The starting design is a nanobody directed at a thioredoxin from the Terrabacteria group.

Target sequence: MNKAVHVTTASFEEQVLLSDQTVIVDFYADWCGPCKMLAPVLEQIGNEHGDVKIAKVNVDEEPALAERYRVRGIPYLALFQGGKLSKQVVGYQPKAALERNLGLTAVSS

Starting nanobody: QVQLVESGGGLVQAEGSLRLSCLVSGDISGDYAMGWYRQAPGKQREFVARITSGGIIKYADSVRGRFTISKDNSKKTLYLQMGSLQPEDTAVYYCRLGALELYWGQGTQVTVSS

This is the structural model for those sequences.
Amino acid sequence: MNKAVHVTTASFEEQVLLSDQTVIVDFYADWCGPCKMLAPVLEQIGNEHGDVKIAKVNVDEEPALAERYRVRGIPYLALFQGGKLSKQVVGYQPKAALERNLGLTAVSS
Amino acid sequence: QVQLVESGGGLVQAEGSLRLSCLVSGDISGDYAMGWYRQAPGKQREFVARITSGGIIKYADSVRGRFTISKDNSKKTLYLQMGSLQPEDTAVYYCRLGALELYWGQGTQVTVSS
């Protein structure tokens, strides 16, 4: 069971770029309604996809990270594989659509 | 479409005070947060202070106790009262509005002389 990891500018390299897992980075804010709706969906994905790590970046607290990846809207999901950004999704999507757009194999729970 | 216009920057001596203003034009629906960020030459943009639509305030450790963020909803204006200014506070200060989209102002220069 993989819980989402809170990531800062200081921990981003270790937790995301150097990770052996595929990492979905969720750029969010505490006041963002659609971000709150997405959180349980990402928890399900992390639980169902054992090769996927969920990381969260608070855009209020980490402006340098949000700027680096040109985050212009939230929620913003970035999928990293082998330290490289390979896919991204902006806005809330239901689980199945999110799995398709991030290139994850659908899993029955 | 949302636009942000900062004002109130300038040159001030160490230990002085400034008040920054950020006028919001356009309509905002739903939950949001407004905040101040700053960028010194050659450095990354950093968080200073934020206030949510529900009134929840957060400050960077480096400014806590010296700066006060506030907003006036009727005037659609965000403020930053900066006191006890030091040379290391010198930066371009940016207003940011966060909703579903993130909007930035053009920035206003604050220069603190020693």
């Amino acid at each position: 069971m993989n819980k989402a990891v809170h990531v800062t500018t200081a921990s981003f390299e270790e937790q995301v770029l150097l990770s052996d897992q595929t990492v979905i980075v969720d750029f969010y804010a505490d006041w963002c309604g659609p971000c709150k709706m997405l959180a349980p969906v990402l928890e399900q994905i992390g639980n169902e996809h054992g090769d996927v790590k969920i990381a969260k970046v608070n855009v209020d607290e980490e402006p340098a990270l949000a700027e680096r990846y040109r985050v212009r809207g939230i929620p913003y999901l970035a999928l990293f594989q082998g330290g490289k950004l390979s896919k991204q999704v902006v806005g809330y999507q239901p689980k199945a659509a999110l799995e398709r757009n991030l290139g994850l194999t659908a899993v029955s729970s | 479409q949302v636009q942000l216009v900062e004002s109130g920057g300038g040159l001030v001596q160490a230990e002085g005070s400034l008040r920054l203003s950020c006028l919001v034009s356009g309509d905002i629906s739903g939950d949001y947060a407004m905040g101040w960020y700053r960028q010194a030459p050659g450095k990354q943009r950093e968080f200073v202070a934020r206030i949510t639509s529900g009134g929840i305030i957060k400050y960077a450790d480096s400014v806590r106790g010296r700066f006060t963020i506030s907003k006036d909803n009727s005037k659609k204006t965000l403020y930053l009262q900066m006191g006890s200014l030091q040379p290391e506070d010198t930066a371009v200060y940016y207003c940011r509005l966060g909703a579903l989209e993130l909007y930035w102002g053009q920035g206003t220069q604050v220069t603190v002389s020693s």

Residues are numbered sequentially along each chain, not by an antibody convention. All structures and binding effects described here are predicted by computation, and none has been measured.

The nanobody sits mostly on loops of the target. Its A33 (CDR1) and T52 (CDR2) rest against target W31. Binder R50 and R96 form salt bridges with target D60, while binder K58 pairs with target E61. From the framework, Y37 hydrogen-bonds to the backbone of target D60, and Y37 and Q44 lean on the target's helical P63 and A64, respectively. In CDR3, L100 and L102 make backbone-to-backbone hydrogen bonds with target I74 and R72. Each step mutates the running best, which at first is this design.

## Step 1: Y32P and L100F

Together, Y32P in CDR1 and L100F in CDR3 are predicted to impair binding. Binder Y32 only grazes target W31, and L100 bonds through its backbone to target I74. The double mutant cannot be placed reliably, so its contacts are unknown. Proline restricts the backbone and phenylalanine adds bulk, and either could be responsible.

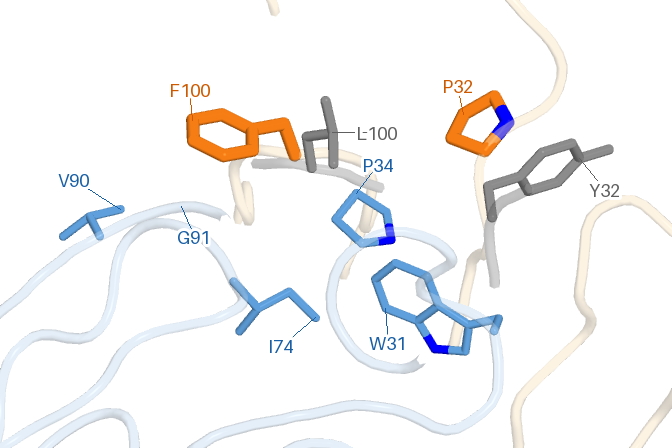
L100F and Y32P, with old side chains in gray, new ones in orange, and target W31, P34, I74, V90 and G91 in blue. Each close-up shows one of several predicted models, with close polar atoms joined by dashes; the description keeps to bonds found in a majority of the models.

## Step 2: R96F

R96F in CDR3 is expected to hurt. The arginine forms a salt bridge with target D60 and a hydrogen bond to the backbone of target V59. A phenyl ring can supply neither, which may be why the mutant has no dependable pose.

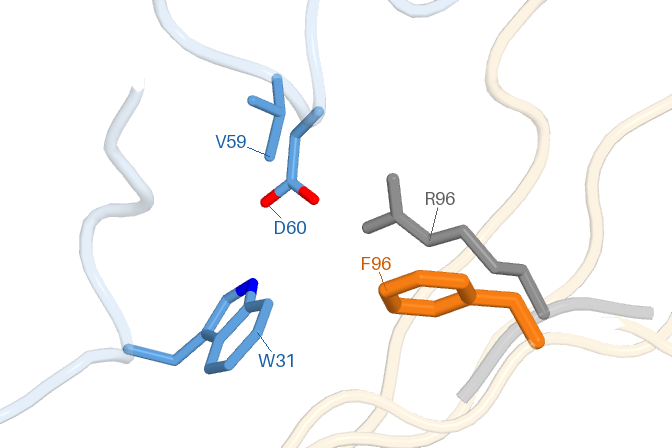
R96F beside target W31, V59 and D60.

## Step 3: R50G

The CDR2 mutation R50G underperforms in silico. R50 lies against target D60 and pairs with its negative charge. Glycine removes the whole side chain, and the nanobody's placement becomes uncertain, suggesting that R96 alone does not satisfy this aspartate.

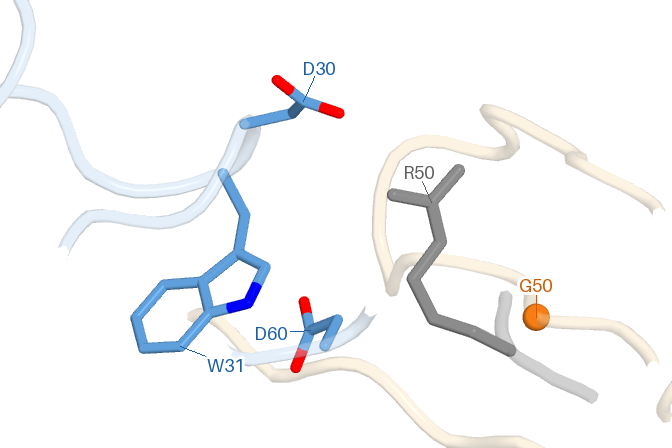
R50G with target D30, W31 and D60.

## Step 4: R96N

R96N is predicted to be damaging. Asparagine can donate hydrogen bonds, but it is neutral and probably too short to replace arginine's links to target V59 and D60. No convincing pose emerges. Read alongside R96F, this suggests that the position needs charge and reach.

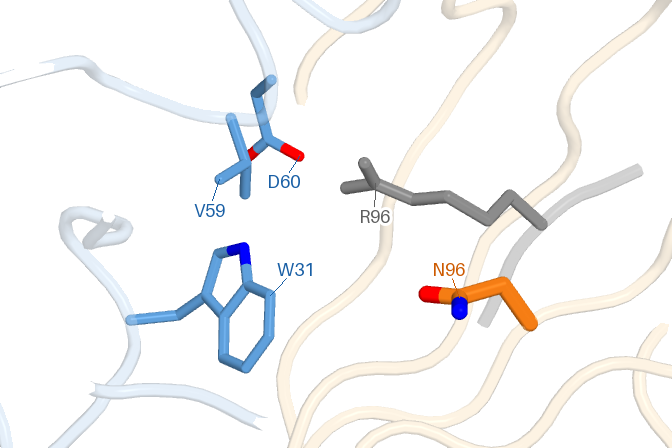
R96N near target W31, V59 and D60.

## Step 5: K58N

K58N in CDR2 is expected to hurt, so the starting design remains the running best. Lysine reaches target E61 to form a salt bridge, which a short neutral amide cannot make. The mutant's position is unresolved, and the lost charge pair is a plausible cause.

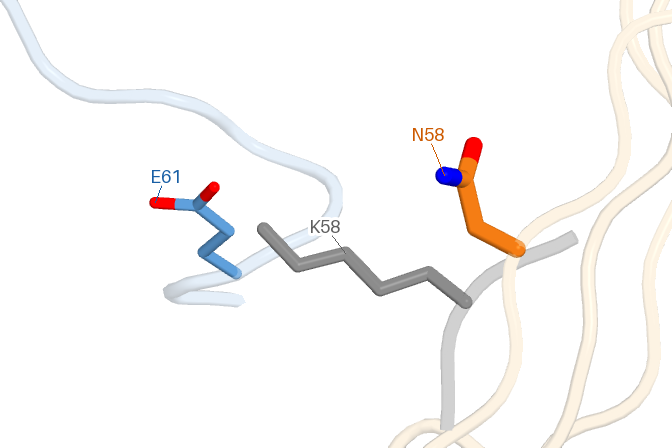
K58N and target E61.

## Step 6: L100A

L100A outperforms the starting design in silico and becomes the running best. The hydrogen bond to target I74 is present before and after, since it uses only backbone atoms. The contacts do not explain the gain, though a smaller side chain may let CDR3 settle more easily against the target.

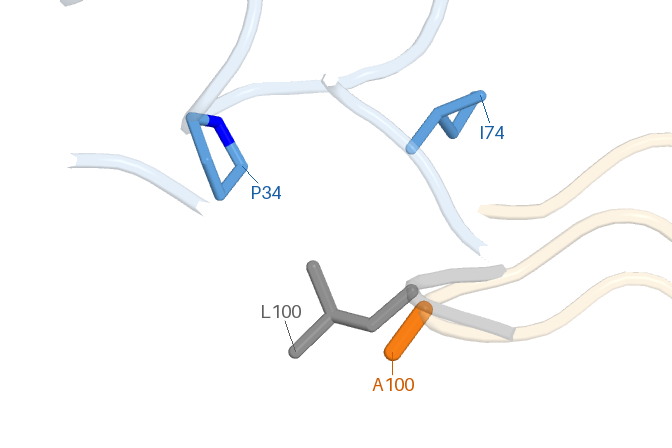
L100A next to target P34 and I74.

## Step 7: D31S and R50A

Combining D31S in CDR1 with R50A is predicted to be severely damaging. Binder D31 has only a marginal contact with target W31, whereas R50 holds a salt bridge to target D60. The variant has no trustworthy pose. Step 3 makes the missing arginine the likelier culprit, but the effects are not separated here.

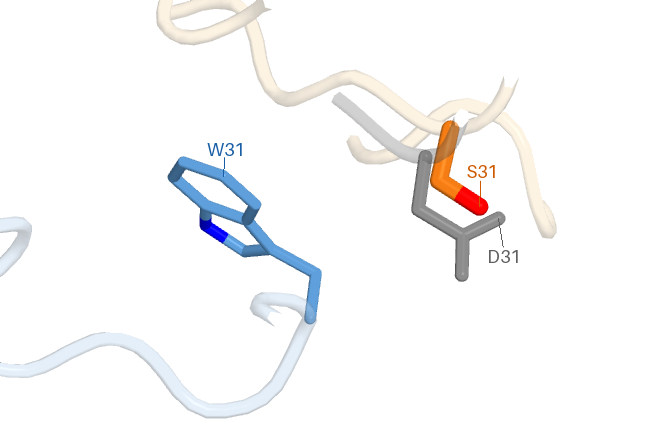
D31S near target W31, with the variant laid onto the earlier design's pose.

## Step 8: T52V and G98I

The pairing of T52V in CDR2 and G98I in CDR3 underperforms by a wide margin in silico. T52 rests on target W31 and G98 just brushes it, while the mutant's contacts cannot be assigned. Valine replaces threonine's hydroxyl with a methyl group, and isoleucine adds a branched side chain where there was none. Either might disturb the fit around the tryptophan.

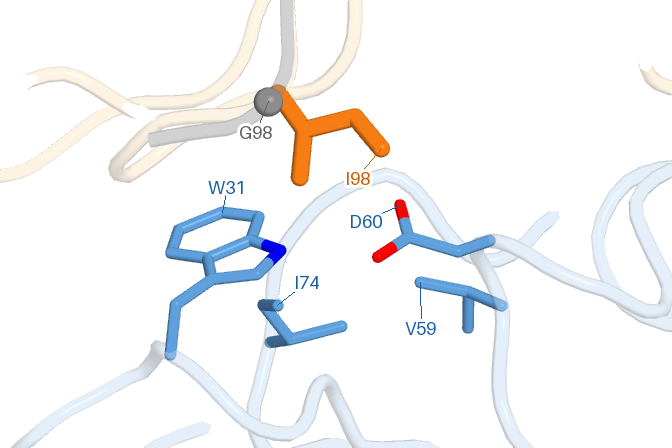
G98I among target W31, V59, D60 and I74.

## Step 9: L102R

L102R in CDR3 is expected to hurt badly. Leucine lies against target V71 and R72, with a backbone hydrogen bond to the latter. With arginine, the model finds no clear arrangement. A likely reason is that a positive charge suits neither the nonpolar valine nor the target's own arginine.

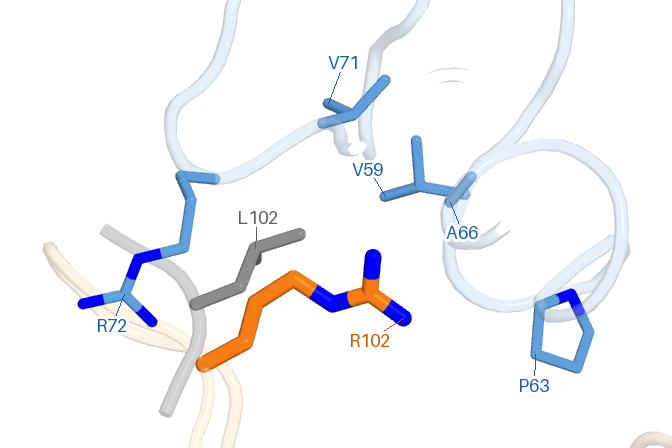
L102R with target V59, P63, A66, V71 and R72.

## Step 10: E101L

E101L in CDR3 is predicted to be advantageous, and it joins L100A in the running best. Glutamate and leucine both merely skim target R72 and G73, so no new contact accounts for the result. Removing a negative charge may lower the cost of shedding water at the edge of the interface.

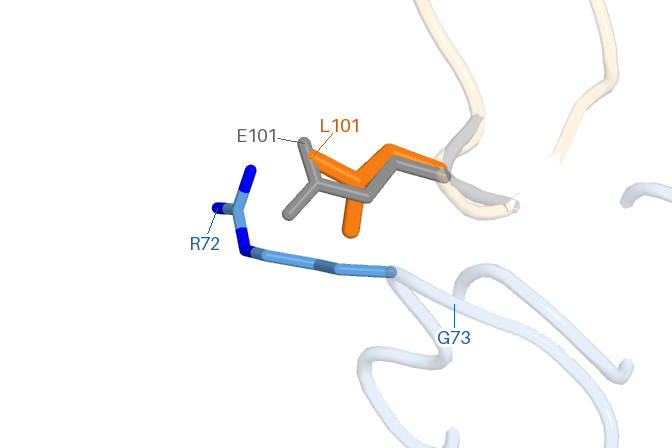
E101L beside target R72 and G73.

## Step 11: G98T

G98T is predicted to impair binding greatly. Glycine's faint contact with target W31 gives way to a complex that cannot be modelled with confidence. Threonine branches close to the backbone and carries a hydroxyl, and either feature could be awkward beside the indole ring.

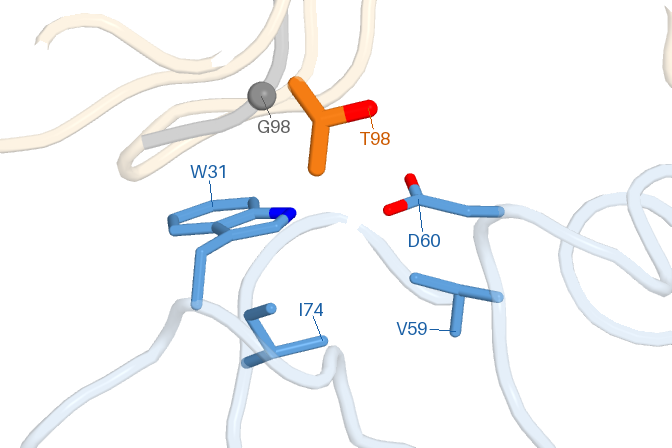
G98T near target W31, V59, D60 and I74.

## Step 12: L102I

With L102I, the design strongly underperforms the running best in silico. At this stage L102 contacts target R72 through both packing and a backbone hydrogen bond, and the mutant has no well-defined pose. Isoleucine is similarly hydrophobic but branches nearer the backbone, so shape seems to matter here as well as polarity.

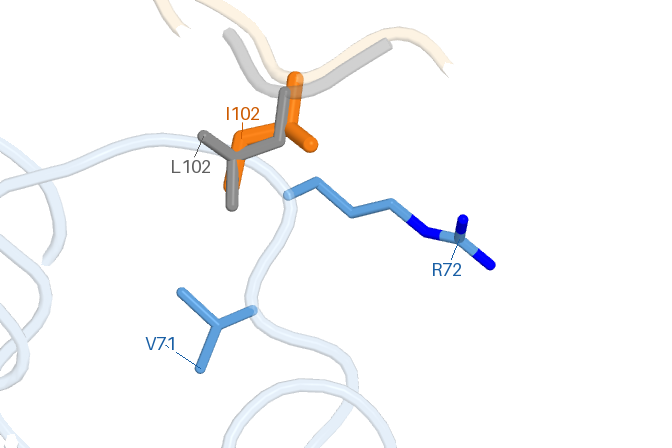
L102I against target V71 and R72.

## Step 13: G98S

G98S is predicted to be highly damaging. Glycine sits at the fringe of target W31, and with serine the binding position becomes unclear. Serine is small and unbranched, so branching cannot be the whole explanation at this site. A hydroxyl left without a hydrogen-bond partner would fit both this result and G98T.

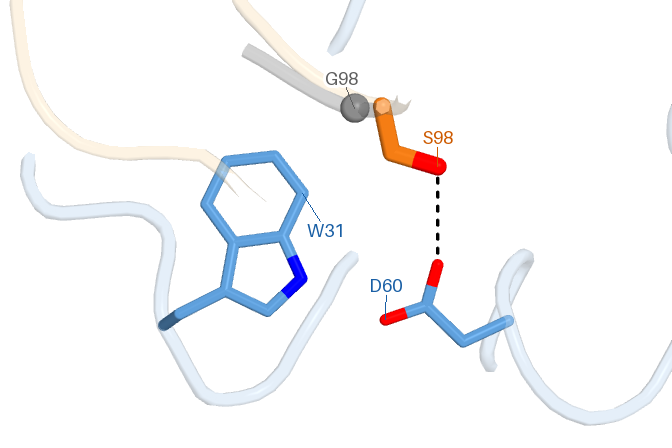
G98S with target W31 and D60.

## Step 14: T52F

T52F is expected to hurt substantially. The compact threonine fits against target W31, while the phenylalanine variant cannot be positioned with any certainty. Aromatic rings often stack well with tryptophan, but they need room, and this site may lack it.

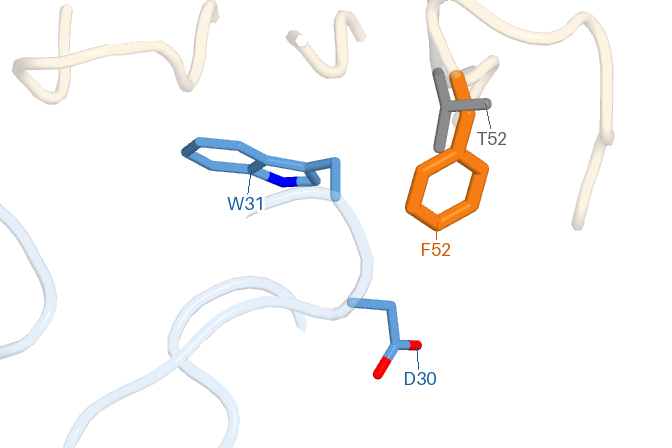
T52F beside target D30 and W31.

## Step 15: G98I

On its own, G98I underperforms sharply in silico. Glycine's light touch on target W31 is again replaced by an unreliable pose, plausibly through crowding. This mutation could therefore account for the loss in step 8, leaving the effect of T52V unknown.

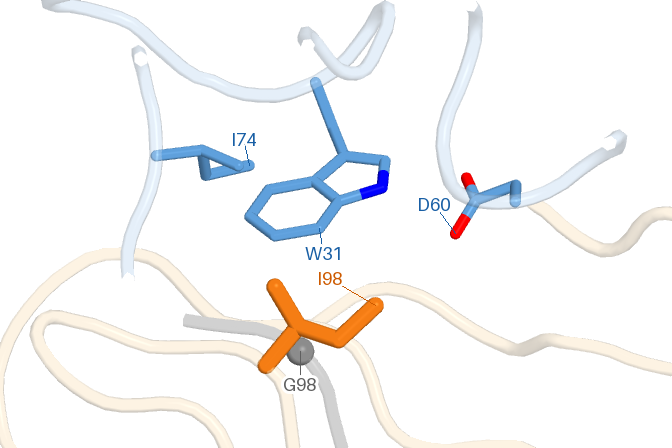
G98I next to target W31, D60 and I74.

## Step 16: A99M and L102F

A99M and L102F, both in CDR3, are together predicted to improve binding, and both are carried forward. Binder M99, like the alanine before it, only grazes target W31 and I74. F102 keeps the backbone hydrogen bond to target R72 and extends the packing from R72 to target V59, V71, G73 and I74. Elsewhere, binder K58 now also presses against target E61.

The flat ring appears to cover this largely nonpolar patch more fully than leucine does. That makes F102 a plausible source of the gain, but neither mutation is tested alone.

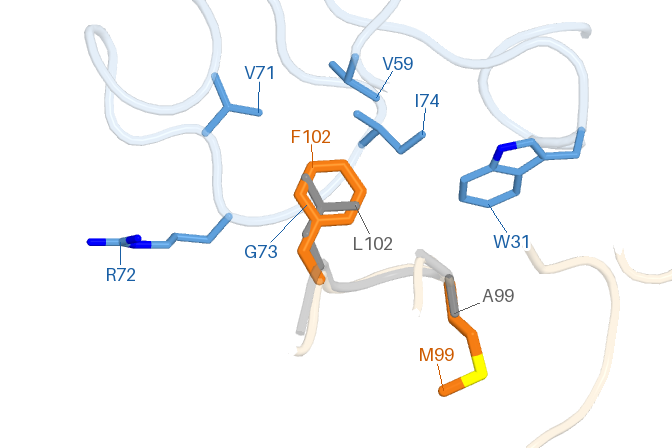
L102F and A99M among target W31, V59, V71, R72, G73 and I74.

## Step 17: G98A

G98A is expected to help, and it enters the running best. Where glycine scarcely reaches target W31, alanine packs against it. A methyl group seems just large enough to meet the ring, without the bulk of isoleucine or the hydroxyl of serine and threonine. Several unfavorable substitutions at a position need not mean that the original residue is the best one.

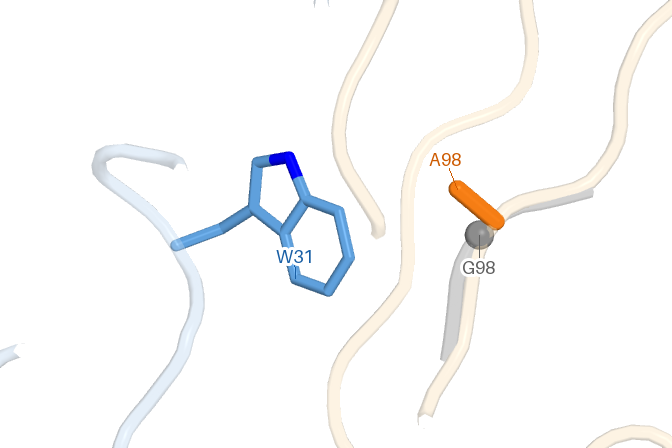
G98A and target W31.

## Step 18: R50S

R50S is predicted to impair binding and is not kept. Serine makes no persistent contact with the target, so arginine's packing and salt bridge with target D60 disappear. Binder F47, in the framework, also loses its contact with D60. As with R50G, the inference is that this site needs a long, positive side chain.

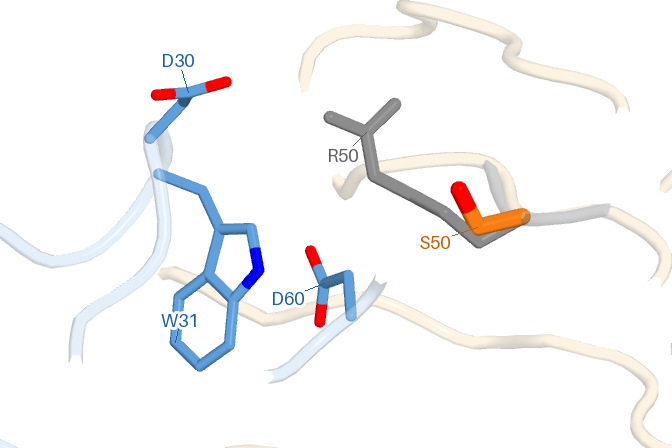
R50S near target D30, W31 and D60.

## Step 19: L101I

L101I is predicted to be tolerated, with essentially no change, and the running best keeps leucine. Both side chains make only glancing contact with target R72 and G73. The same swap is very costly in silico at position 102, which suggests that shape matters less where a side chain is loosely engaged.

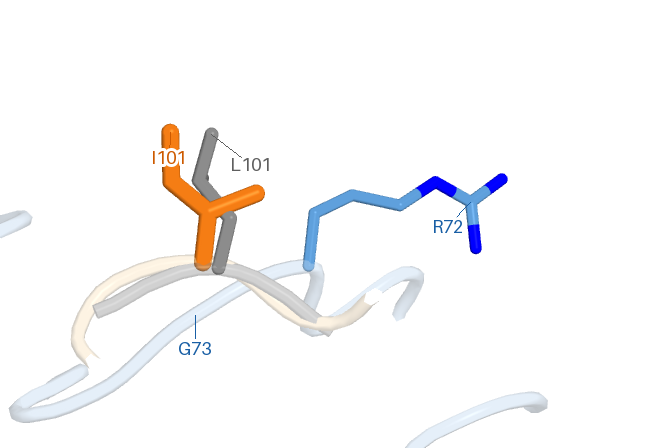
L101I beside target R72 and G73.

## The resulting design

The overall best carries G98A, A99M, L100A, E101L and L102F, all in CDR3. It far outperforms the starting design in silico, and its interface is modelled with confidence.

Final nanobody: QVQLVESGGGLVQAEGSLRLSCLVSGDISGDYAMGWYRQAPGKQREFVARITSGGIIKYADSVRGRFTISKDNSKKTLYLQMGSLQPEDTAVYYCRLAMALFYWGQGTQVTVSS

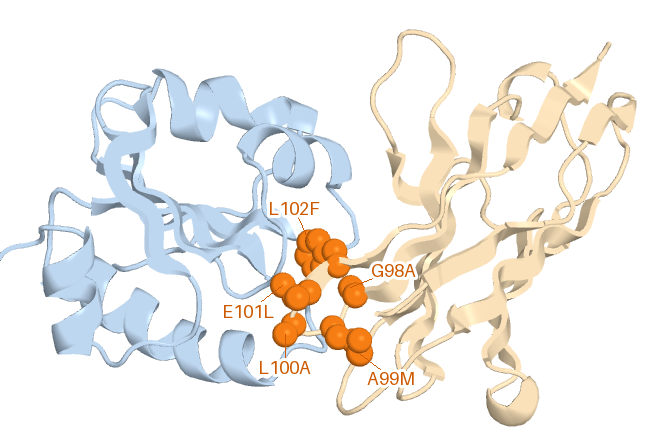
The whole final complex, with the target in pale blue, the binder in pale orange, and side chains that differ from the start as orange spheres.

## What this target wants from a binder

The predictions favor long, positive side chains facing the target's acidic loop: binder R50 and R96 at target D60, and binder K58 at target E61. Every neutral replacement tried at these positions underperforms. The binder's framework residues Y37, F47 and Q44 add contacts across target D60, E61, P63 and A64, though no step tests them.

Around target W31, the predictions favor compact side chains, namely binder A33, T52 and A98. Alanine is the best residue tried at 98, where serine, threonine and isoleucine are all expected to hurt badly, as is phenylalanine at 52.

Along target V71 to I74, the favored design keeps backbone hydrogen bonds from binder positions 100 and 102. It has a small residue at 100, a nonpolar leucine or isoleucine in place of glutamate at 101, and a broad aromatic ring at 102, whose predicted benefit is seen only together with M99. Arginine and isoleucine at 102 are both best avoided.